Client: The target is thymidylate kinase from Diptera, with this sequence: MSQIKRGAFIVLEGCDRCGKSTQSRKLVEYLESCSIPVKYMAFPERTSDIGQVINAYIKNKQELNDETIHLLFTANRWEHKNHILNLLNSGTTLVVDRYAYSGLAYSVAKGMSKQWCMSPESGLPRPDVVFYLKTNVATLQNRGQFGEERYETEDFQTKVARCFEDIYEMEKSYWQLIDASQSQDTIHDSLRQKVLEVLKEVENTEVNVLDWLKD

The starting minibinder is: QDHDDSDDDDSREMFMKLVKMALRIFRKFYESDDSEDEEDNKKLLKILLLVLALAKGGNGEFFVALISQ

Computed backbone of the complex, before any changes:
Amino acid sequence: MSQIKRGAFIVLEGCDRCGKSTQSRKLVEYLESCSIPVKYMAFPERTSDIGQVINAYIKNKQELNDETIHLLFTANRWEHKNHILNLLNSGTTLVVDRYAYSGLAYSVAKGMSKQWCMSPESGLPRPDVVFYLKTNVATLQNRGQFGEERYETEDFQTKVARCFEDIYEMEKSYWQLIDASQSQDTIHDSLRQKVLEVLKEVENTEVNVLDWLKD
Amino acid sequence: QDHDDSDDDDSREMFMKLVKMALRIFRKFYESDDSEDEEDNKKLLKILLLVLALAKGGNGEFFVALISQ
Repeated sequence: MSQIKRGAFIVLEGCDRCGKSTQSRKLVEYLESCSIPVKYMAFPERTSDIGQVINAYIKNKQELNDETIHLLFTANRWEHKNHILNLLNSGTTLVVDRYAYSGLAYSVAKGMSKQWCMSPESGLPRPDVVFYLKTNVATLQNRGQFGEERYETEDFQTKVARCFEDIYEMEKSYWQLIDASQSQDTIHDSLRQKVLEVLKEVENTEVNVLDWLKD
Repeated sequence: QDHDDSDDDDSREMFMKLVKMALRIFRKFYESDDSEDEEDNKKLLKILLLVLALAKGGNGEFFVALISQ
């Protein structure tokens, strides 16, 4: 019988100024040039009702307690779950800038319980590969000034980087560490080579499920 | 006059905004196709109910168990 070849679920993670947006764009343009169906997404998705509340919070225009905002980020991913699955199962590859791992890293960096933060994410689709763009704090300082939005301080981003390292160790089987200090083209070449491998590897498989539940 | 007008009015306004948001999302799923996504819709609704409880200052510990089901 005919096999429906699904798209790959690709996520980029890392701190704010590690080049995720640039690399996501390069990757999408490359896949388009190969006539591979692809769409870009980013989390938080800021146009929905939930996303607009998140955006006001990030821009320091709305205060919410840590638990409330964490769960709003989580709900923002859940409201897009069916859209993600429909695209993947129809053969469209997704390049996604940030996902549940950002939600975990930023909330734990605030001092929240890891298990509390992970539990509501369980059941979301799991990426086929996560590119972890890693750089050090000194490189972040050299790339430019941090902005004025809520999470944009050097001290907080250092804590976030530590949290991403912990997540990398936990999720190693499908995370790939990328040295973000390399040139944009060198990074892009390694990403596109890996994506082509992942596309072939997953095309006849079901989309995986993020299993962060504690029994 | 009411002794709880200033701070309570701002908190009440934010809470009502979140309630209206949750109701719009619930209506969307209820009025559209009730497909095999029923369990995923239930998870989103449980998360939104917990958001409402925590925005009112409730104890999140009681509601974390609800999400885990």

Consultant: All structures and binding effects here are computational predictions, with no experimental measurements behind them.

Client: What do D37L, K43I and S68H do to the binder?

Consultant: Asp37 hydrogen-bonds to target Asn82. Lys43 lies against target Trp78 and Pro120 and bonds to the Ser122 backbone, while Ser68 only grazes target Ser119 and Leu213. The mutant is predicted to strengthen binding and becomes the reference. Leu37 and Ile43 give up the hydrogen bonds but stay against Asn82 and Trp78, respectively. His68 bonds to the target's Ser119 backbone and meets Ser122 and Leu213. Its longer reach may help, though the mutations share the credit.

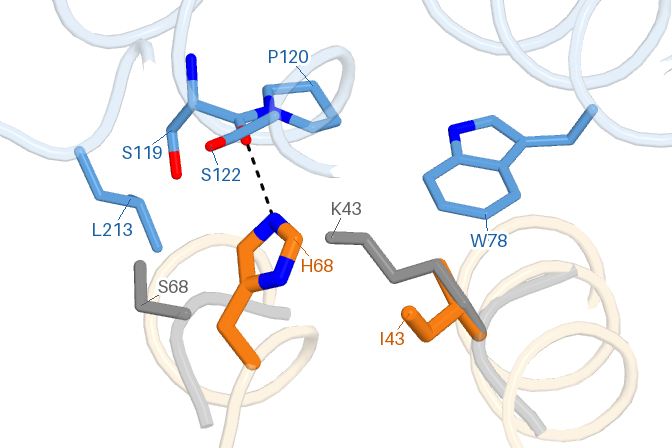
S68H and K43I near target Trp78, Ser119, Ser122 and Leu213, with old side chains gray, new ones orange and target residues blue. Each close-up shows one of several predicted models, with close polar atoms joined by dashes; a bond that most other predictions lack is treated as absent in the text.

Client: What about A53Y with V64I?

Consultant: Binder Ala53 has no lasting contact with the target, and Val64 rests on target Trp116. Computed binding goes up, so both mutations carry forward. Tyr53 also lacks a steady partner, but Ile64 adds target Leu71 and Pro120, perhaps filling this hydrophobic patch better. Binder Ala55 gains a backbone hydrogen bond to target Thr68.

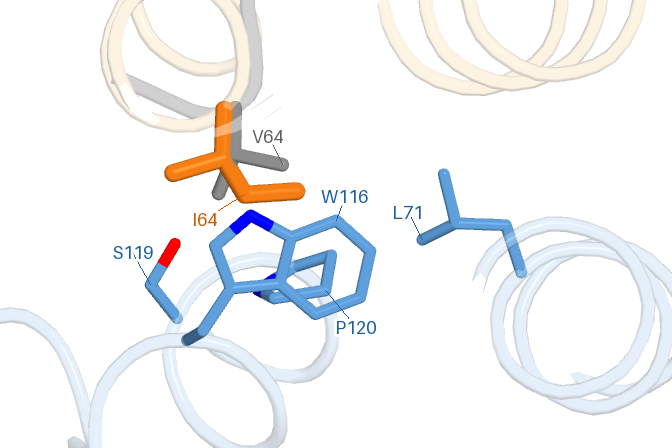
V64I with target Leu71, Trp116 and Pro120.

Client: And L48Q, A55V and E61M?

Consultant: Binder Leu48 brushes target Ile50 and Ala75, Ala55 has that bond to Thr68, and Glu61 skims target Trp116. The set is predicted to be very damaging and is dropped. No reliable bound structure emerges. Branched Val55 might crowd Thr68, or polar Gln48 might suit its nonpolar neighbours poorly.

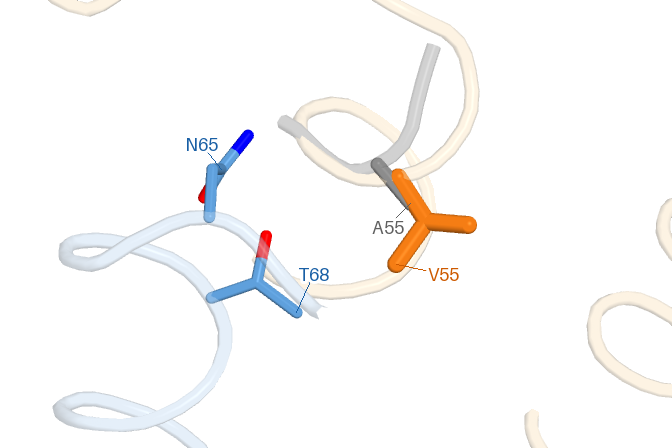
A55V beside target Asn65 and Thr68.

Client: Suppose A55V comes with L37F and I43L.

Consultant: In the reference, Ala55 bonds to target Thr68, Leu37 touches target Asn82 and Ile43 touches target Trp78. This mutant comes out far behind in the prediction, and the reference stays. Its placement is uncertain. All three side chains remain hydrophobic, so size or shape may be the trouble, with Val55 a recurring suspect.

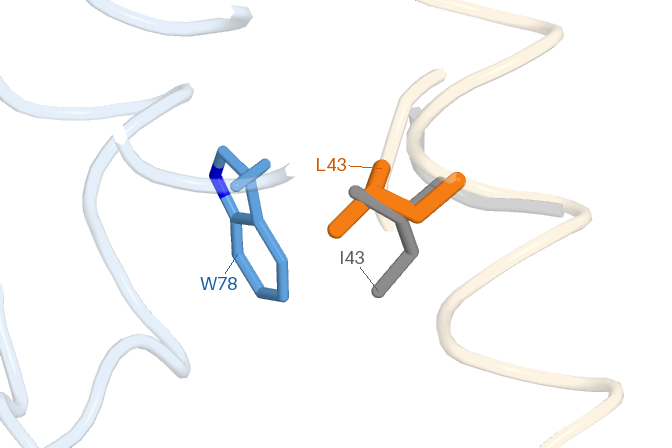
I43L next to target Trp78.

Client: How do M14S, D40W and V51Q fare?

Consultant: Binder Met14 contacts target Gln62 and Leu64. Asp40 lies by target Trp78 and forms a salt bridge with Lys81, and Val51 sits against target Leu71 and Leu72. Computed binding falls sharply, so none is kept. There is no dependable complex to inspect, but tryptophan cannot make the salt bridge, and glutamine would bring a polar amide against leucines.

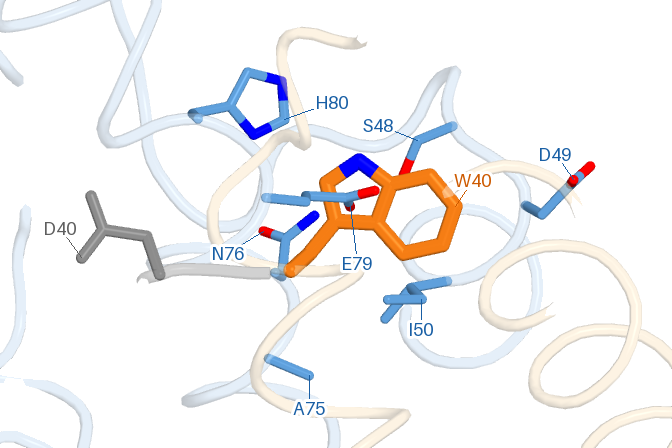
D40W laid onto the reference pose, with target Asp49, Ile50, Ala75 and Glu79.

Client: What happens with R24E, V51I and A55V?

Consultant: Binder Arg24 forms a salt bridge with target Asp49, Val51 touches target Leu71 and Leu72, and Ala55 bonds to target Thr68. The combination is predicted to weaken binding greatly and is set aside. Ile51 keeps both leucines, but Glu24 loses its partner and Val55 only grazes Thr68. Charge repulsion from Asp49 and the lost backbone bond probably outweigh gains elsewhere, such as a hydrogen bond from binder Lys17 to target Gln52.

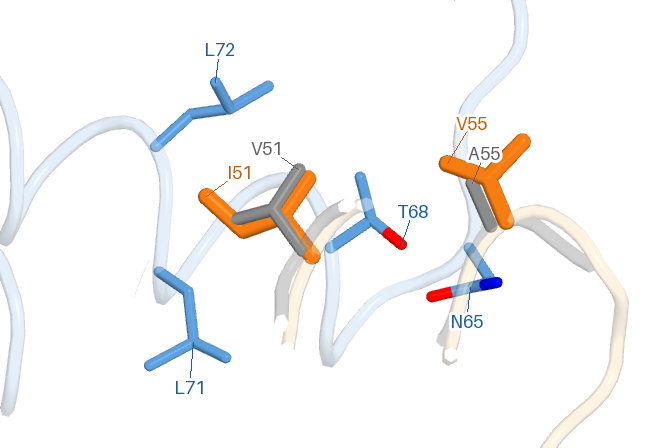
V51I and A55V with target Asn65, Thr68, Leu71 and Leu72.

Client: And K17L with I47P?

Consultant: Binder Lys17 hardly reaches target Gln62, whereas Ile47 nestles among target Leu71, Ala75 and Trp78. The pair is predicted to be strongly deleterious, leaving the reference unchanged. No trustworthy binding arrangement appears. Proline is the likelier cause, since it lacks the backbone NH a helix needs and would replace a central hydrophobic side chain in the binder's second helix.

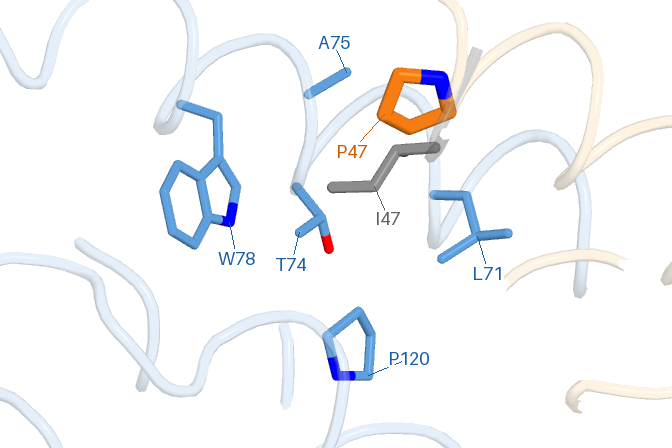
I47P laid onto the reference pose, among target Leu71, Ala75 and Trp78.

Client: What of F15K and V51A?

Consultant: Binder Phe15 has no steady target partner, and Val51 touches target Leu71 and Leu72. Computed binding goes down, and the pair is not adopted. Ala51 keeps Leu71, loses Leu72 and gains a backbone bond to target Thr68, while Lys15 stays off the interface. These mixed changes don't explain the result; losing phenylalanine might disturb the binder's own fold.

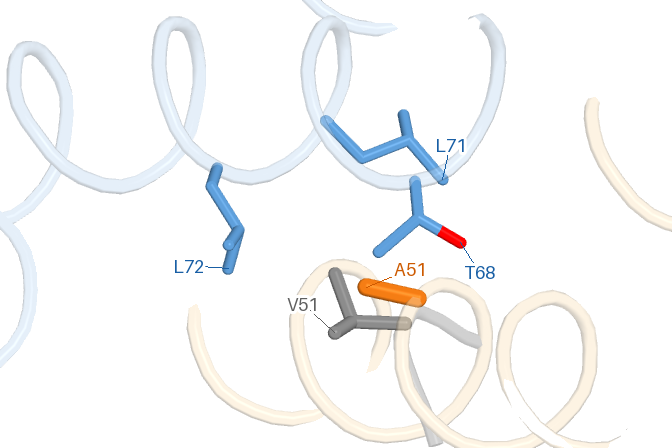
V51A with target Thr68, Leu71 and Leu72.

Client: How about L37I, L44E and I64F?

Consultant: Binder Leu37 meets target Asn82, Leu44 lies against target Ala75, Trp78 and Glu79, and Ile64 against target Leu71, Trp116 and Pro120. In the prediction this mutant comes out far behind, so it is discarded. Its position on the target is unresolved. Glu44 would put a negative charge beside Glu79 on a largely nonpolar patch, and Phe64 may be too bulky.

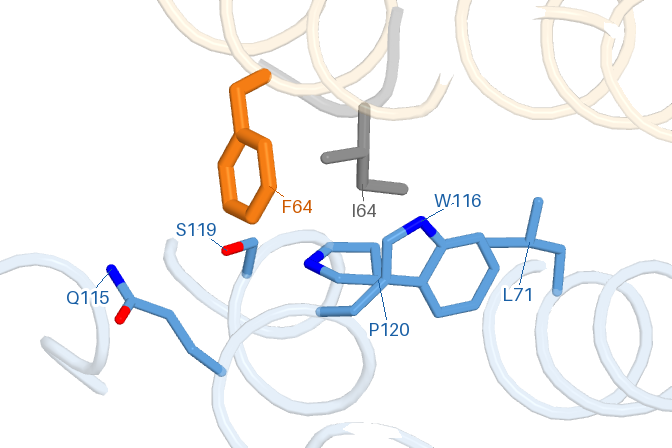
I64F with target Leu71, Trp116 and Pro120.

Client: And I43A with L48I?

Consultant: Binder Ile43 leans on target Trp78, and Leu48 lightly touches target Ile50 and Ala75. The mutations are predicted to be highly damaging, and the reference stands. No convincing complex forms. Alanine would cover less of the tryptophan ring, and isoleucine's branching near the backbone may fit poorly at position 48.

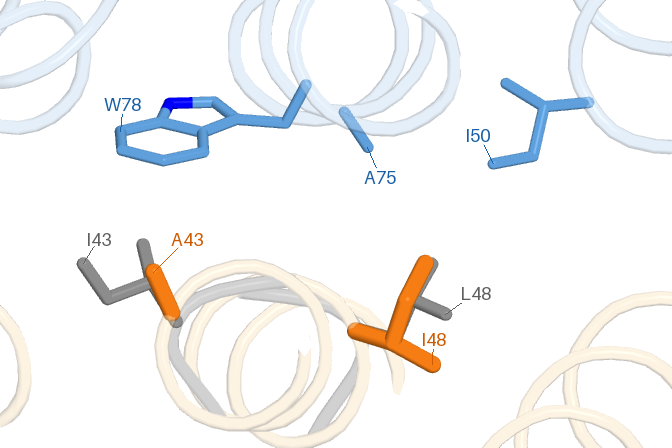
I43A and L48I with target Ile50, Ala75 and Trp78.

Client: What do K17Q and M21L give?

Consultant: Binder Lys17 grazes target Gln62, and Met21 contacts target Asp49, Ile50 and Leu72. Computed binding drops steeply, so neither is retained. Gln17 gains a hydrogen bond to Gln62, and Leu21 keeps Asp49 and Ile50 but not Leu72. Binder Ala55 loses its bond to target Thr68, and Ile64 leaves target Leu71. The binder may sit differently, though the contacts hardly explain so large a fall.

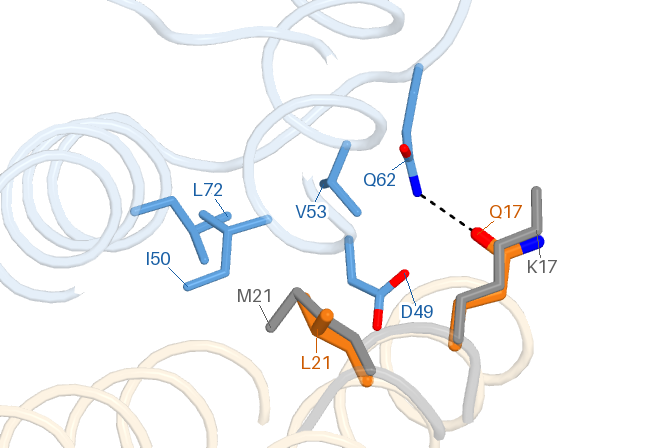
M21L and K17Q with target Asp49, Ile50, Gln62 and Leu72.

Client: What about M14L and E61D?

Consultant: Binder Met14 touches target Gln62 and Leu64, and Glu61 skims target Trp116. This pair is predicted to weaken binding and is left behind. Leu14 keeps the same partners and Asp61 gains a hydrogen bond to Trp116. However, the bond from binder Ala55 to target Thr68 disappears again, which may cost more.

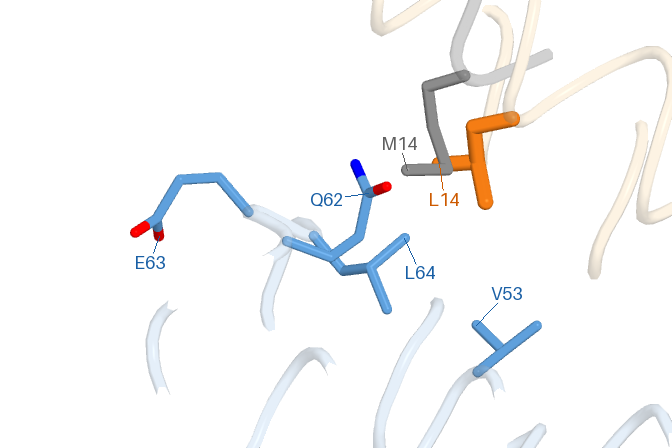
M14L with target Val53, Gln62 and Leu64.

Client: And I43L with G60K?

Consultant: Binder Ile43 rests on target Trp78, while Gly60, in a loop, makes a backbone hydrogen bond to target Trp116. The mutant is predicted to be severely deleterious, so the reference holds. Its docking is unreliable. Glycine may allow a turn that lysine cannot easily adopt, but I43L has now appeared in two such mutants and could also be responsible.

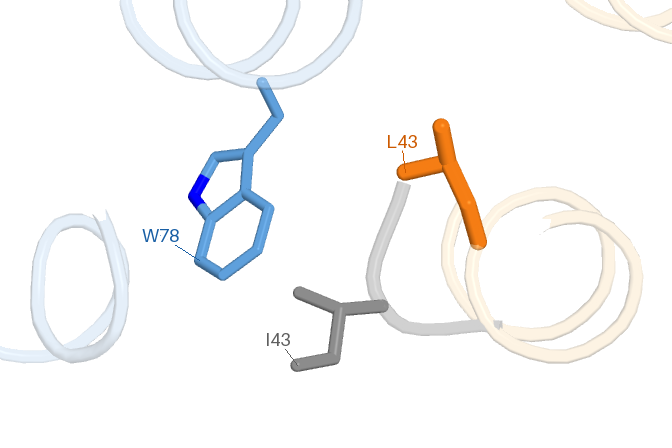
I43L laid onto the reference pose beside target Trp78.

Client: How do R24K and L54A turn out?

Consultant: Binder Arg24 pairs with target Asp49. Leu54 makes a backbone bond to target Asn65 and touches Glu67, Leu71 and Trp116. The pair is predicted to be advantageous and becomes the reference. Lys24 preserves the salt bridge and also lies against Asp49. Ala54 keeps only Asn65 and Glu67, and binder Leu50 and Ile64 lose target Leu71. Meanwhile, binder Ile67 reaches target Pro120 and His68 bonds to the target's Ser122 backbone. A smaller residue 54 may let the helices settle better, but neither mutation is isolated.

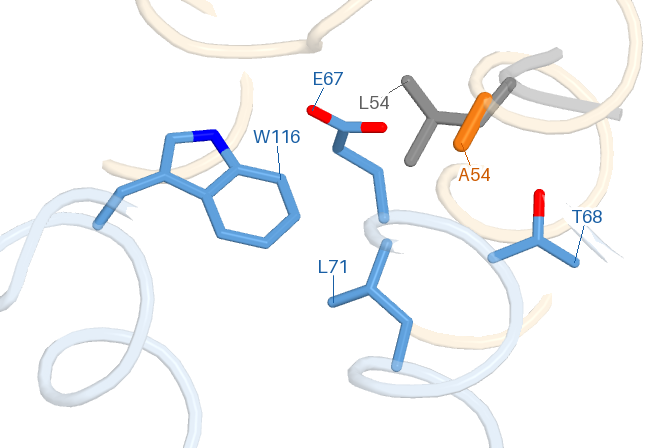
L54A with target Glu67, Thr68, Leu71 and Trp116.

Client: What about M21I, I25F and V51A?

Consultant: Binder Met21 touches target Asp49 and Ile50, Ile25 touches Ile50 too, and Val51 meets target Leu71 and Leu72. This mutant comes out ahead in the prediction, and all three carry forward. Ile21 keeps its partners, Phe25 extends to target Glu79, and Ala51 again trades Leu72 for a backbone bond to target Thr68. Binder Met14 and Lys17 gain target Val53, and Leu48 settles on target Ala75, suggesting a closer fit. V51A's earlier setback may therefore reflect F15K or the different surroundings.

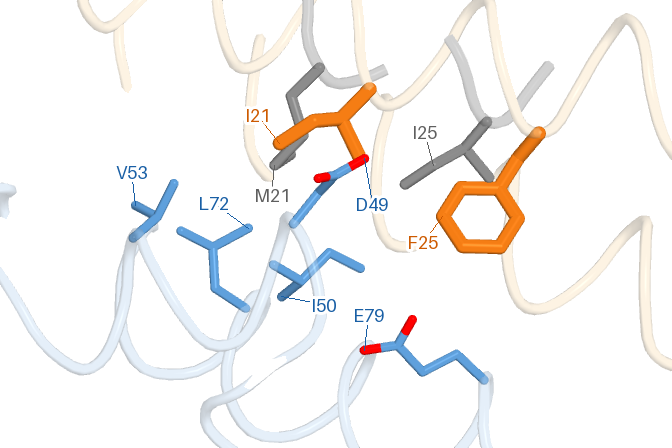
M21I and I25F with target Asp49, Ile50 and Glu79.

Client: And K24N, I47K and A51V?

Consultant: Binder Lys24 pairs with target Asp49, Ile47 sits among target Leu71, Ala75, Trp78 and Pro120, and Ala51 contacts target Thr68 and Leu71. Computed binding goes down heavily, and the reference is kept. No credible pose results. Asparagine cannot form the salt bridge, and Lys47 would bury a charge among hydrophobic residues. Valine at 51 served in earlier references, making it a weaker suspect.

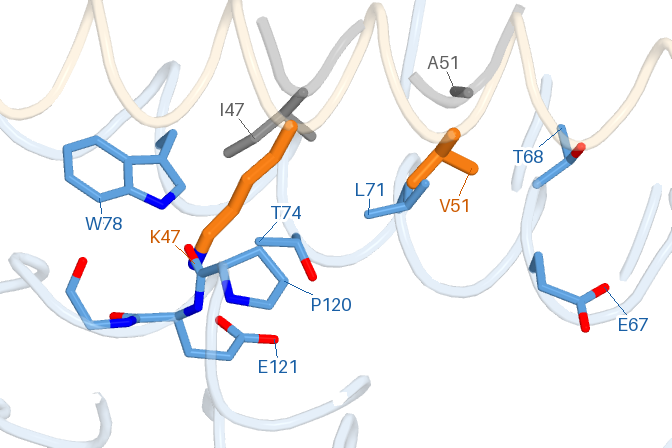
I47K and A51V laid onto the reference pose, with target Thr68, Leu71, Trp78 and Pro120.

Client: Which design is best overall?

Consultant: The reference that gained M21I, I25F and V51A, which also carries R24K, D37L, K43I, A53Y, L54A, V64I and S68H. It is predicted to bind far better than the start, with a confidently modelled interface. Its sequence is: QDHDDSDDDDSREMFMKLVKIALKFFRKFYESDDSELEEDNKILLKILLLALYAAKGGNGEFFIALIHQ

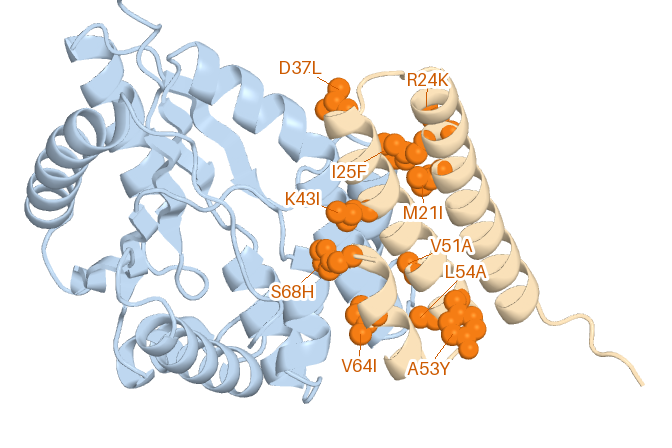
The final complex, with the target pale blue, the binder pale orange and side chains that differ from the start as orange spheres.

Client: So what does this target want from a binder?

Consultant: The predictions favor a hydrophobic centre, with binder Ile43, Leu44, Ile47, Leu48 and Leu50 covering target Leu71, Ala75 and Trp78. On one flank, binder Ile21 and Phe25 meet target Ile50, and Met14 and Leu18 meet target Val53. On the other, binder Ile64 and Ile67 cover the target's Trp116 and Pro120 patch, and His68 bonds to the target's Ser119 backbone.

They also favor a positive residue at binder position 24 for target Asp49 and an acidic one at 40 for target Lys81. Small residues suit the backbone hydrogen bonds: alanines at 51, 54 and 55 by target Asn65 and Thr68, and Gly60 by target Trp116.

They disfavor charge at binder positions 44 and 47, proline at 47, valine at 55, leucine or alanine at 43, and loss of either salt bridge. Because every mutant combines mutations, these single-position preferences remain inferences.